# Antibody Variants Against an Archaeal Universal Stress Protein

Target, a universal stress protein from Archaea: MYDTILLPVAPDGEGNDAIPHAESLATRYDATVHVLSVVDTAADAFRGPQAGAFAERVESAAQERVEAVAATLEAAGVEAVGSVVRGRPVEVIKRTVDDVGADLIVMPSHARSGLQRVLLGSVTEKVVRVAPVPVVTVPMADADAE

Starting antibody Fv, numbered sequentially along each chain: VH: QVQLQESGPGLVKPSETLSLTCTVSGFSVSVHGLHWVRQAPGKGLEWLGVIRFSGKTFYNTPFTSRLTISVDTSKNQFSLKLSSVTAADTAVYYCARDEMLTIDHWGQGTLVTVSS VL: EIVLTQSPDFQSVTPKEKVTITCRASQSVRRKLHWYQQKPDQSPKLLIKHAKKLASGIPSRFSGSGSGTDFTLTINSLEAEDAATYYCQQNRKHPYTFGQGTKLEIK

Computed backbone of the complex, before any changes:
């Protein structure tokens, strides 16, 4: 039985097939969904002096994404809350599970486009290996097939 | 350093509207749920309502017709309006932040007296 | 609405002793029960979240247990500064509710 479902989402992502699954599970178990967007700090060293400005733009995008996903869930009758956190994605996800008392993680198995395709797949694989709670991995539909 | 501060009139006449503002620092009102809780003198805590960062509001049942919680993101503030007050609404009013599904920081509280 | 009933309402306690406060919910709140401490003339402070998780900065002498309808807050070696009123709170269902409070005083 699940009370709180952690739903990680990419800051600028579109089309996340994990979202409908989190909605369905939350409805079935009468659970709250915590929508989490992690602003990955690993790329900051790559950007040098401009890392701060880029991070602010990514944080703004992440905040908008979290708000949109939460609003979608609430329109479907699912209680949702959310957060945007800077840090290493796997570490932030692990910490957030403990901080919010999550008992399930729902996330895509890998992305199918661009940087999101690569980064999301790598994070998911690592999360499955280290998560302290069950992980539901959702295959992503091919973005080009849409 | 997360801080919340309630402000508003300490005295309100019966039948009028109680209006309070919570000014916050150390975080943005746009990324947290925001609660109002009150405590009548010598009594326990009473949850009034929350506004989620999505803008969705939830109010405690006795207050659904009288209570409005709203957010002003440009000022980093949120507010409480409670209409048609009576002496029973005399209490210390707290604003509070929701973090990770818990109320983790509280304002210092402001006493509002409803006097006829 | 979910009613939370705390026991006892009041307890006078001796320093270094173990103190147990209970909270019973009128229906299951699963693990969505939290504990707050309110010292005289102060705002409430988060103590335990999700029934068992210590909030940041809270001493390890505090612990929580339980799930469903029956919950316990334990103070394992009471200190004088722990004199306060303690509240349980649930956020499983709206409206969110608090217990009536348990006041601890030091002998």
């Amino acid at each position: 039985m699940y009370d709180t479902i952690l739903l990680p989402v990419a800051p600028d992502g579109e089309g996340n097939d994990a979202i409908p699954h989190a909605e369905s599970l939350a409805t079935r178990y009468d659970a709250t969904v915590h929508v989490l967007s992690v602003v990955d700090t690993a790329a900051d060293a790559f950007r040098g002096p401009q890392a701060g400005a880029f991070a602010e733009r990514v944080e703004s995008a992440a905040q908008e994404r979290v708000e949109a996903v939460a609003a979608t869930l609430e329109a479907a009758g699912v209680e949702a809350v959310g957060s945007v956190v800077r840090g290493r994605p796997v570490e932030v996800i692990k910490r957030t599970v403990d901080d919010v008392g999550a008992d399930l993680i729902v996330m895509p198995s890998h992305a199918r486009s661009g940087l999101q395709r690569v980064l999301l797949g790598s994070v998911t694989e690592k999360v499955v290996r280290v998560a302290p709670v069950p992980v539901v991995t959702v295959p992503m539909a091919d973005a080009d097939a849409e | 350093q997360v801080q919340l501060q309630e402000s508003g009139p300490g005295l309100v006449k019966p039948s009028e509207t109680l209006s309070l503002t919570c000014t916050v620092s150390g975080f943005s009102v746009s990324v947290h749920g925001l609660h109002w809780v009150r405590q009548a003198p010598g009594k326990g805590l009473e949850w009034l309502g929350v506004i989620r960062f999505s803008g969705k509001t939830f109010y405690n049942t006795p207050f659904t017709s009288r209570l409005t919680i709203s957010v002003d993101t440009s000022k980093n503030q949120f507010s409480l309006k409670l209409s048609s007050v009576t002496a029973a609404d005399t209490a210390v009013y707290y604003c509070a932040r929701d973090e990770m599904l818990t109320i983790d920081h509280w304002g210092q509280g402001t006493l509002v007296t409803v006097s006829s | 609405e979910i009613v939370l009933t705390q026991s006892p309402d009041f307890q006078s306690v001796t320093p270094k002793e173990k103190v147990t406060i209970t909270c019973r919910a009128s229906q299951s709140v699963r693990r969505k029960l939290h504990w707050y401490q309110q010292k005289p003339d102060q705002s409430p402070k988060l103590l335990i979240k999700h029934a068992k998780k210590l909030a940041s900065g809270i001493p390890s002498r505090f612990s929580g247990s339980g799930s469903g309808t029956d919950f316990t807050l334990t103070i394992n070696s009471l200190e004088a500064e722990d004199a306060a009123t303690y509240y349980c709170q649930q956020n499983r269902k709206h409206p969110y509710t608090f217990g009536q409070g348990t006041k601890l005083e030091i002998k």

All structures and outcomes here are computed predictions, untested by experiment.

## VL R30W

VL Arg30, in CDR-L1, lies against target Asp3, forms a salt bridge with it and hydrogen-bonds to the target backbone at Tyr2 and Tyr29. In predicted binding, the R30W variant falls far short of the starting antibody, which remains the working design.

The model cannot place this variant reliably, so its contacts are unknown. The bulky indole may fit poorly here, leaving nothing to offset the loss of arginine's polar bonds.

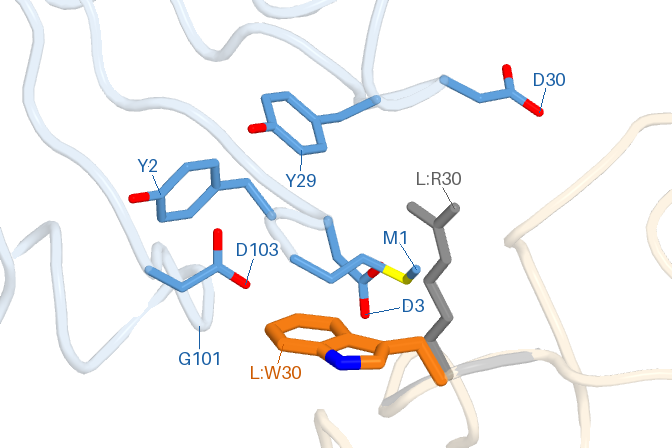
VL R30W laid onto the earlier design's pose, with the old side chain gray, the new one orange and target residues, including Tyr2, Asp3 and Tyr29, blue. These views use one predicted model apiece and draw its polar contacts as dashes; the discussion ignores those that don't recur across predictions.

## VH V31H

VH Val31, in CDR-H1, rests against Gln63 on a target helix. Modelled binding improves after V31H, and this variant becomes the working design.

Histidine keeps the same partner, so the contacts alone do not explain the gain. Its flat, polar ring may suit the glutamine side chain better than valine's short hydrocarbon branches do.

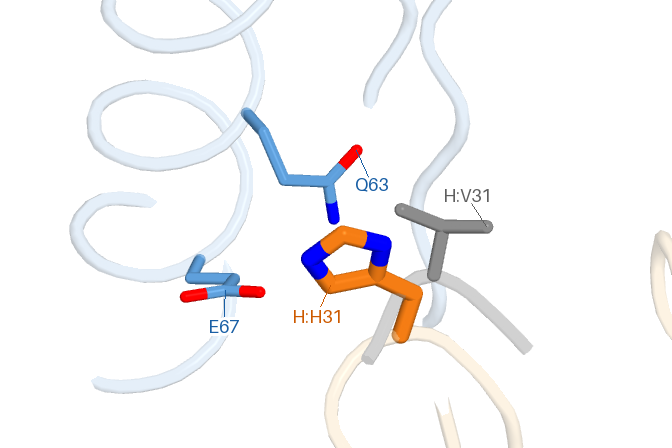
VH V31H with target Gln63 and Glu67.

## VH H31N

Asparagine replaces VH His31, whose ring lies against target Gln63. Relative to the working design, H31N is expected to bind less well, and histidine stays.

Asparagine only grazes target Gln63 and Gly82. Polarity alone seems insufficient at this position, where the side chain apparently needs to make close contact as well.

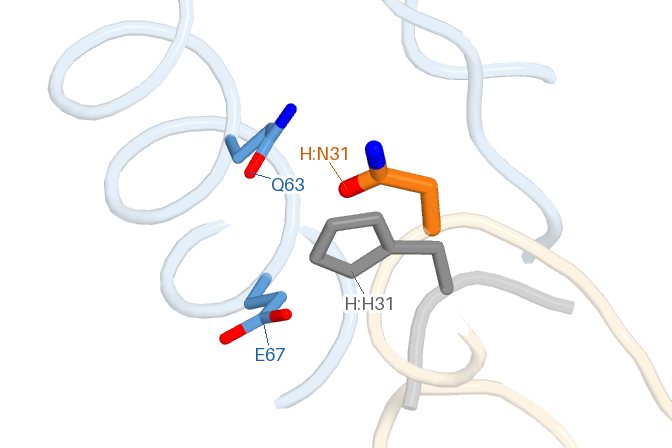
VH H31N with target Gln63 and Glu67.

## VH R52G

VH Arg52, in CDR-H2, sits against target Glu79 and forms a salt bridge with it. The R52G variant's predicted binding trails the working design's by a wide margin, so arginine is retained.

No dependable bound arrangement emerges. Glycine removes both the positive charge and the side chain's reach toward an acidic patch, and it may also loosen the antibody loop.

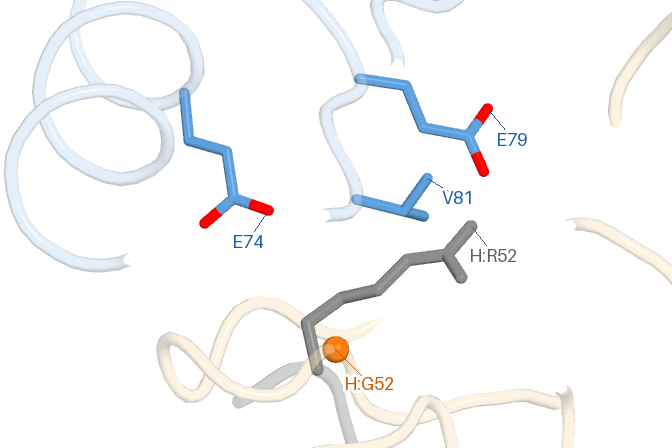
VH R52G with target Glu74, Glu79 and Val81.

## VH F53T

VH Phe53, also in CDR-H2, spreads its ring across target Glu67, Ala70, Val81 and Gly82. According to the model, binding rises after F53T, and the replacement is carried forward.

Threonine makes no consistent target contact in this variant, so new bonds do not account for the gain. Perhaps the phenyl ring crowds this partly charged surface, and a smaller, polar residue lets the loop settle more comfortably.

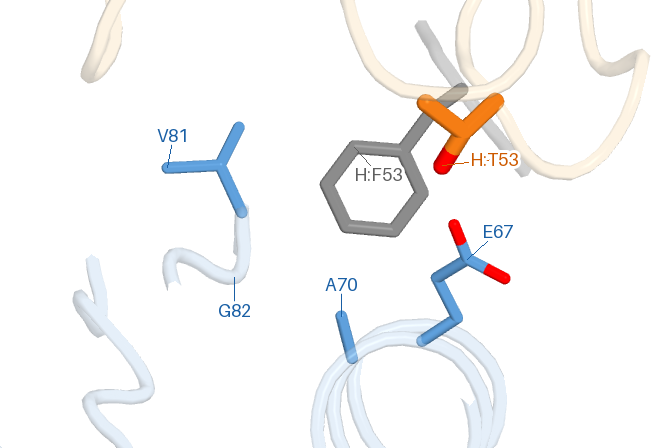
VH F53T with target Glu67, Ala70, Val81 and Gly82.

## VL R31N

VL Arg31, in CDR-L1, forms a salt bridge with Asp103 in a target loop. Compared with the working design, R31N is predicted to bind far more weakly and is set aside.

Asparagine just brushes target Gly101. Elsewhere, VL Lys32 loses its salt bridge to target Asp3, and VL Lys53 no longer packs against target Asp98. The long, charged arginine may help hold the neighbouring light-chain contacts in place.

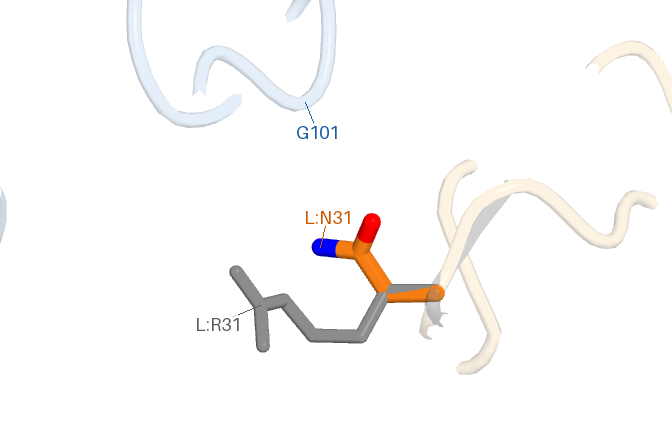
VL R31N near target Gly101, with the old binder laid onto the new pose.

## VL H50V

VL His50, in CDR-L2, hydrogen-bonds to the target backbone at Asp99 and Val100 and rests on target Val100 and Gly101. The H50V variant roughly matches the working design in computed binding, and histidine is kept.

Valine maintains contact with target Val100 without the hydrogen bonds, while VH Met100 gains contact with target Ser83. Those bonds may contribute little net benefit, or the added packing may make up for them.

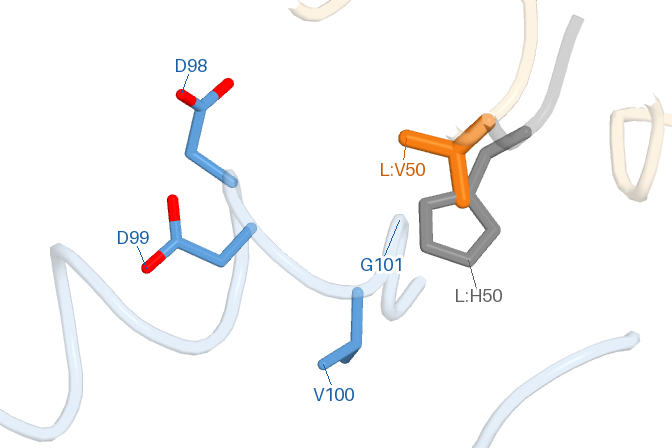
VL H50V with target Asp98, Asp99, Val100 and Gly101.

## VL K32H

VL Lys32, in CDR-L1, engages target Asp3 through packing, a salt bridge and a backbone hydrogen bond, and also hydrogen-bonds to target Thr4 and Thr32. Modelled binding drops steeply after K32H, leaving the working design unchanged.

The variant's placement on the target is uncertain. Histidine is shorter than lysine and mostly uncharged at neutral pH, so it probably cannot serve the aspartate and the threonines together.

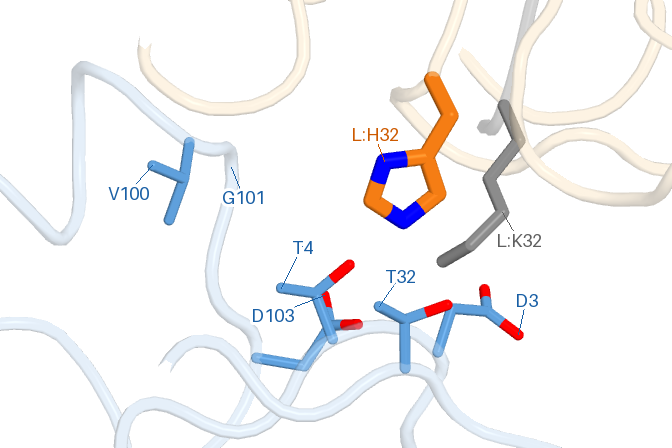
VL K32H with target residues including Asp3, Thr4 and Thr32.

## VH S54N

VH Ser54, in CDR-H2, hydrogen-bonds to Glu74 on a target helix. Relative to the working design, S54N is expected to bind much worse, so serine remains.

Asparagine still hydrogen-bonds to target Glu74 and now presses against it too, but VL Tyr96 loses its hydrogen bond to target Glu79. The local contacts do not explain so large a penalty. The extra bulk may shift the antibody enough to disturb its fit elsewhere.

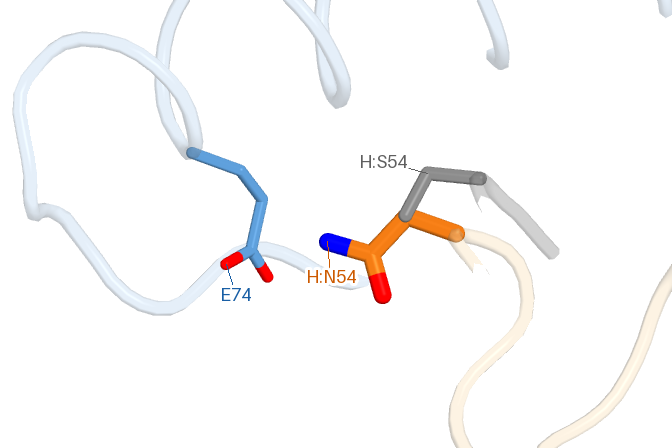
VH S54N with target Glu74.

## VH R52Y

In the working design, VH Arg52 now forms salt bridges with both target Glu74 and Glu79. The R52Y variant greatly underperforms that design in predicted binding and is not adopted.

As with glycine, the model finds no reliable way to seat the antibody. Since neither a tiny residue nor a large aromatic one substitutes, the likely requirement is a positive charge that reaches the glutamates.

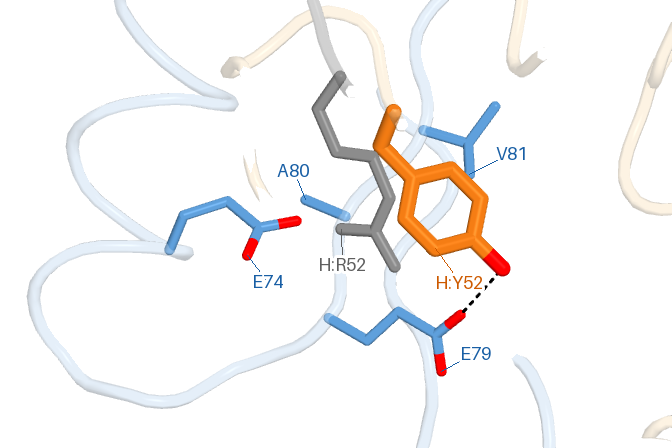
VH R52Y with target Glu74, Glu79, Ala80 and Val81.

## VL R30Q

VL Arg30 pairs with target Asp3 and, at this stage, hydrogen-bonds to the target backbone at Tyr2, Tyr29 and Asp30. Computed binding falls far below the working design's after R30Q, and arginine stays.

The complex is too uncertain for contacts to be assigned. Glutamine can donate hydrogen bonds, but it presumably gives up the attraction to the aspartate without supplying enough in return.

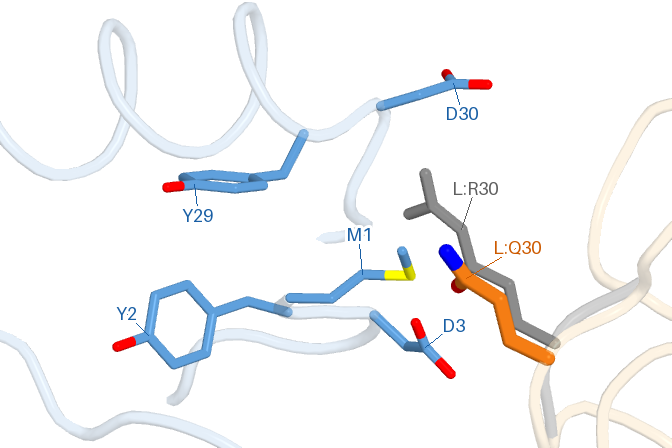
VL R30Q with target Met1, Tyr2, Asp3, Tyr29 and Asp30.

## VH E99Y

VH Glu99, in CDR-H3, has no persistent contact with the target. Relative to the working design, E99Y is predicted to bind better, and it is carried forward alongside VH His31 and Thr53.

Tyrosine likewise finds no lasting partner on the target, and VL Lys53 loses a salt bridge to target Asp99, so the contacts leave the gain unexplained. Removing a negative charge may ease the approach to an acidic surface, or tyrosine may support the antibody loop's shape.

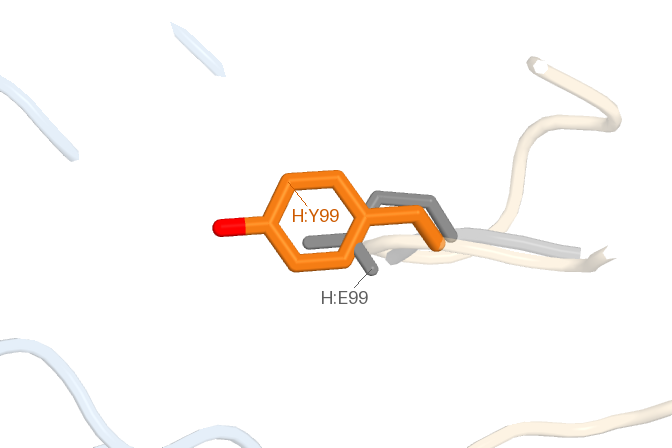
VH E99Y, with no target residue close enough to be drawn.

## VL R31N

With VH Tyr99 present, VL Arg31 forms its salt bridge to target Asp103 and a hydrogen bond to the backbone of target Gly101. The R31N variant again lags far behind the working design in modelled binding and is dropped.

Asparagine scarcely reaches target Gly101. VH Arg52 loses its salt bridge to target Glu74, and VL Arg30 its bonds to the target backbone at Tyr29 and Asp30. New salt bridges from VL Lys53 to target Asp99 and from VL Arg92 to target Asp3 apparently cannot compensate.

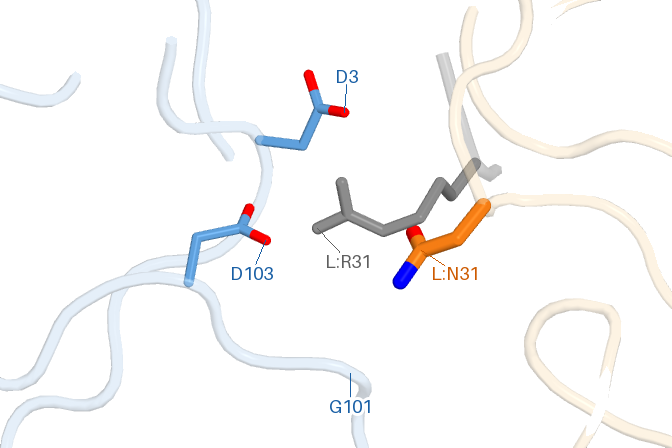
VL R31N with target Asp3, Gly101 and Asp103.

## VL R30F

VL Arg30 still lies against target Asp3 in a salt bridge, with hydrogen bonds to the target backbone at Tyr29 and Asp30. Predicted binding stays about level after R30F, and the working design keeps arginine.

Phenylalanine preserves the packing against target Asp3, while VL Arg92 takes up a salt bridge with that aspartate. VL Lys53 gains one with target Asp99, although VL Lys32 loses packing against target Thr32. This redistribution may explain why phenylalanine is tolerated. Tryptophan and glutamine appear in earlier working designs, so the contrast may also reflect the surrounding sequence.

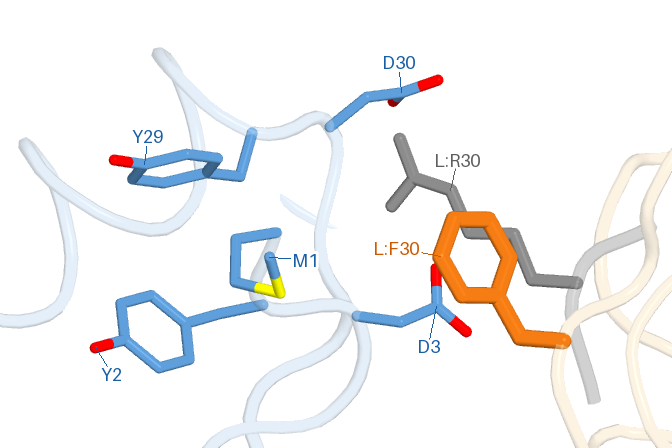
VL R30F with target Met1, Tyr2, Asp3, Tyr29 and Asp30.

## VL K32H

VL Lys32 retains its network with target Asp3, Thr4 and Thr32, and now also packs against the last of these. Against the current working design, K32H is once more expected to bind far worse, so lysine is kept.

This time the contacts can be read: histidine touches and hydrogen-bonds to target Asp3, but lacks the salt bridge and the threonine bonds. VL Arg92 gains a salt bridge to that aspartate, yet bonds from VH Arg52, VL Lys93 and VL Tyr96 to target Glu74, Asp30 and Glu79, respectively, disappear. Lysine's network probably helps position both chains.

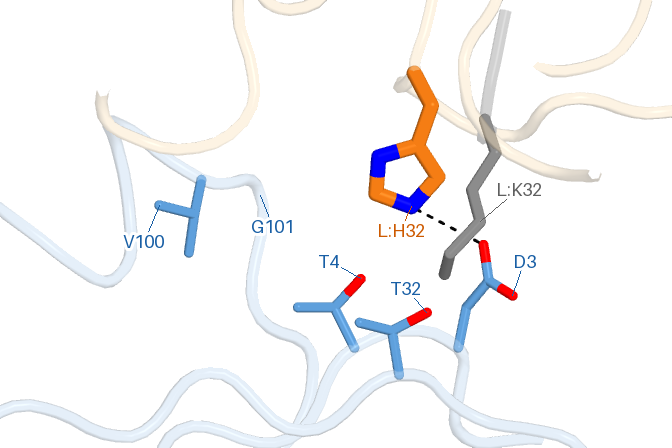
VL K32H with target Asp3, Thr4, Thr32, Val100 and Gly101.

## VH H31D

VH His31 continues to rest against target Gln63. The H31D variant's computed binding is far poorer than the working design's, and histidine remains.

Aspartate hardly meets the glutamine. VH Arg52 loses its salt bridge to target Glu74, and VL Arg30 and Arg31 lose bonds to the backbone of target Asp30 and Gly101, respectively. Aspartate seems to share asparagine's poor packing here, and repulsion from nearby target Glu67 may add to the cost.

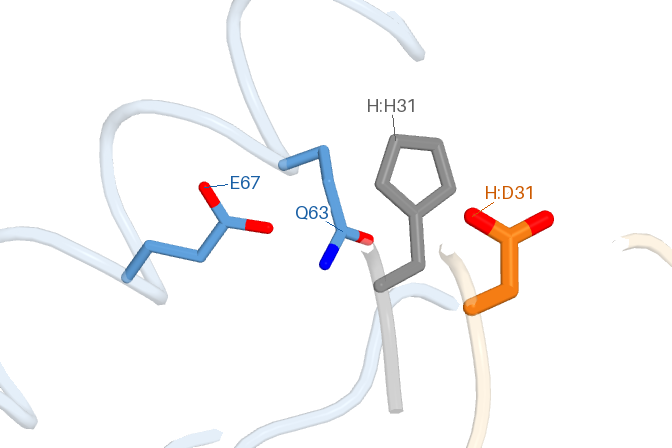
VH H31D with target Gln63 and Glu67.

## The final design

The best design overall combines VH V31H, F53T and E99Y with an unchanged VL, and is predicted to bind far better than the starting antibody. Its interface is modelled with confidence, and in it VH Thr53 rests against target Glu67.

Final sequences: VH: QVQLQESGPGLVKPSETLSLTCTVSGFSVSHHGLHWVRQAPGKGLEWLGVIRTSGKTFYNTPFTSRLTISVDTSKNQFSLKLSSVTAADTAVYYCARDYMLTIDHWGQGTLVTVSS VL: EIVLTQSPDFQSVTPKEKVTITCRASQSVRRKLHWYQQKPDQSPKLLIKHAKKLASGIPSRFSGSGSGTDFTLTINSLEAEDAATYYCQQNRKHPYTFGQGTKLEIK

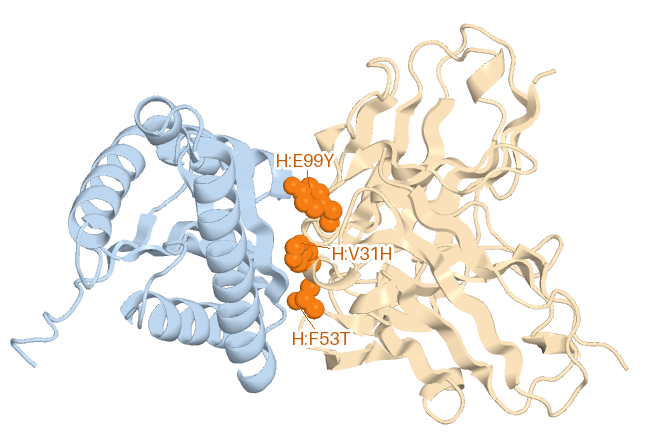
The whole final complex, with the target pale blue, the binder pale orange and the side chains from VH V31H, F53T and E99Y as orange spheres.

## What this target wants from a binder

The predictions favor long, positively charged side chains facing the target's acidic residues. VH Arg52 at target Glu74 and Glu79, VL Arg31 at target Asp103, and VL Lys32 at target Asp3, Thr4 and Thr32 appear to carry the interface. VL position 30 accepts arginine or, in the final background, phenylalanine, and VL position 50 accepts histidine or valine. VH Met100 and Leu101 supply nonpolar contact with target Val100 and Val81, though no variant tests them.

Elsewhere in VH, the model prefers histidine at 31, threonine over phenylalanine at 53, a compact serine at 54 and tyrosine over glutamate at 99. It disfavors trading the anchoring charges for neutral residues, placing asparagine or aspartate at VH 31, enlarging VH 54 to asparagine, and putting tryptophan or glutamine at VL 30.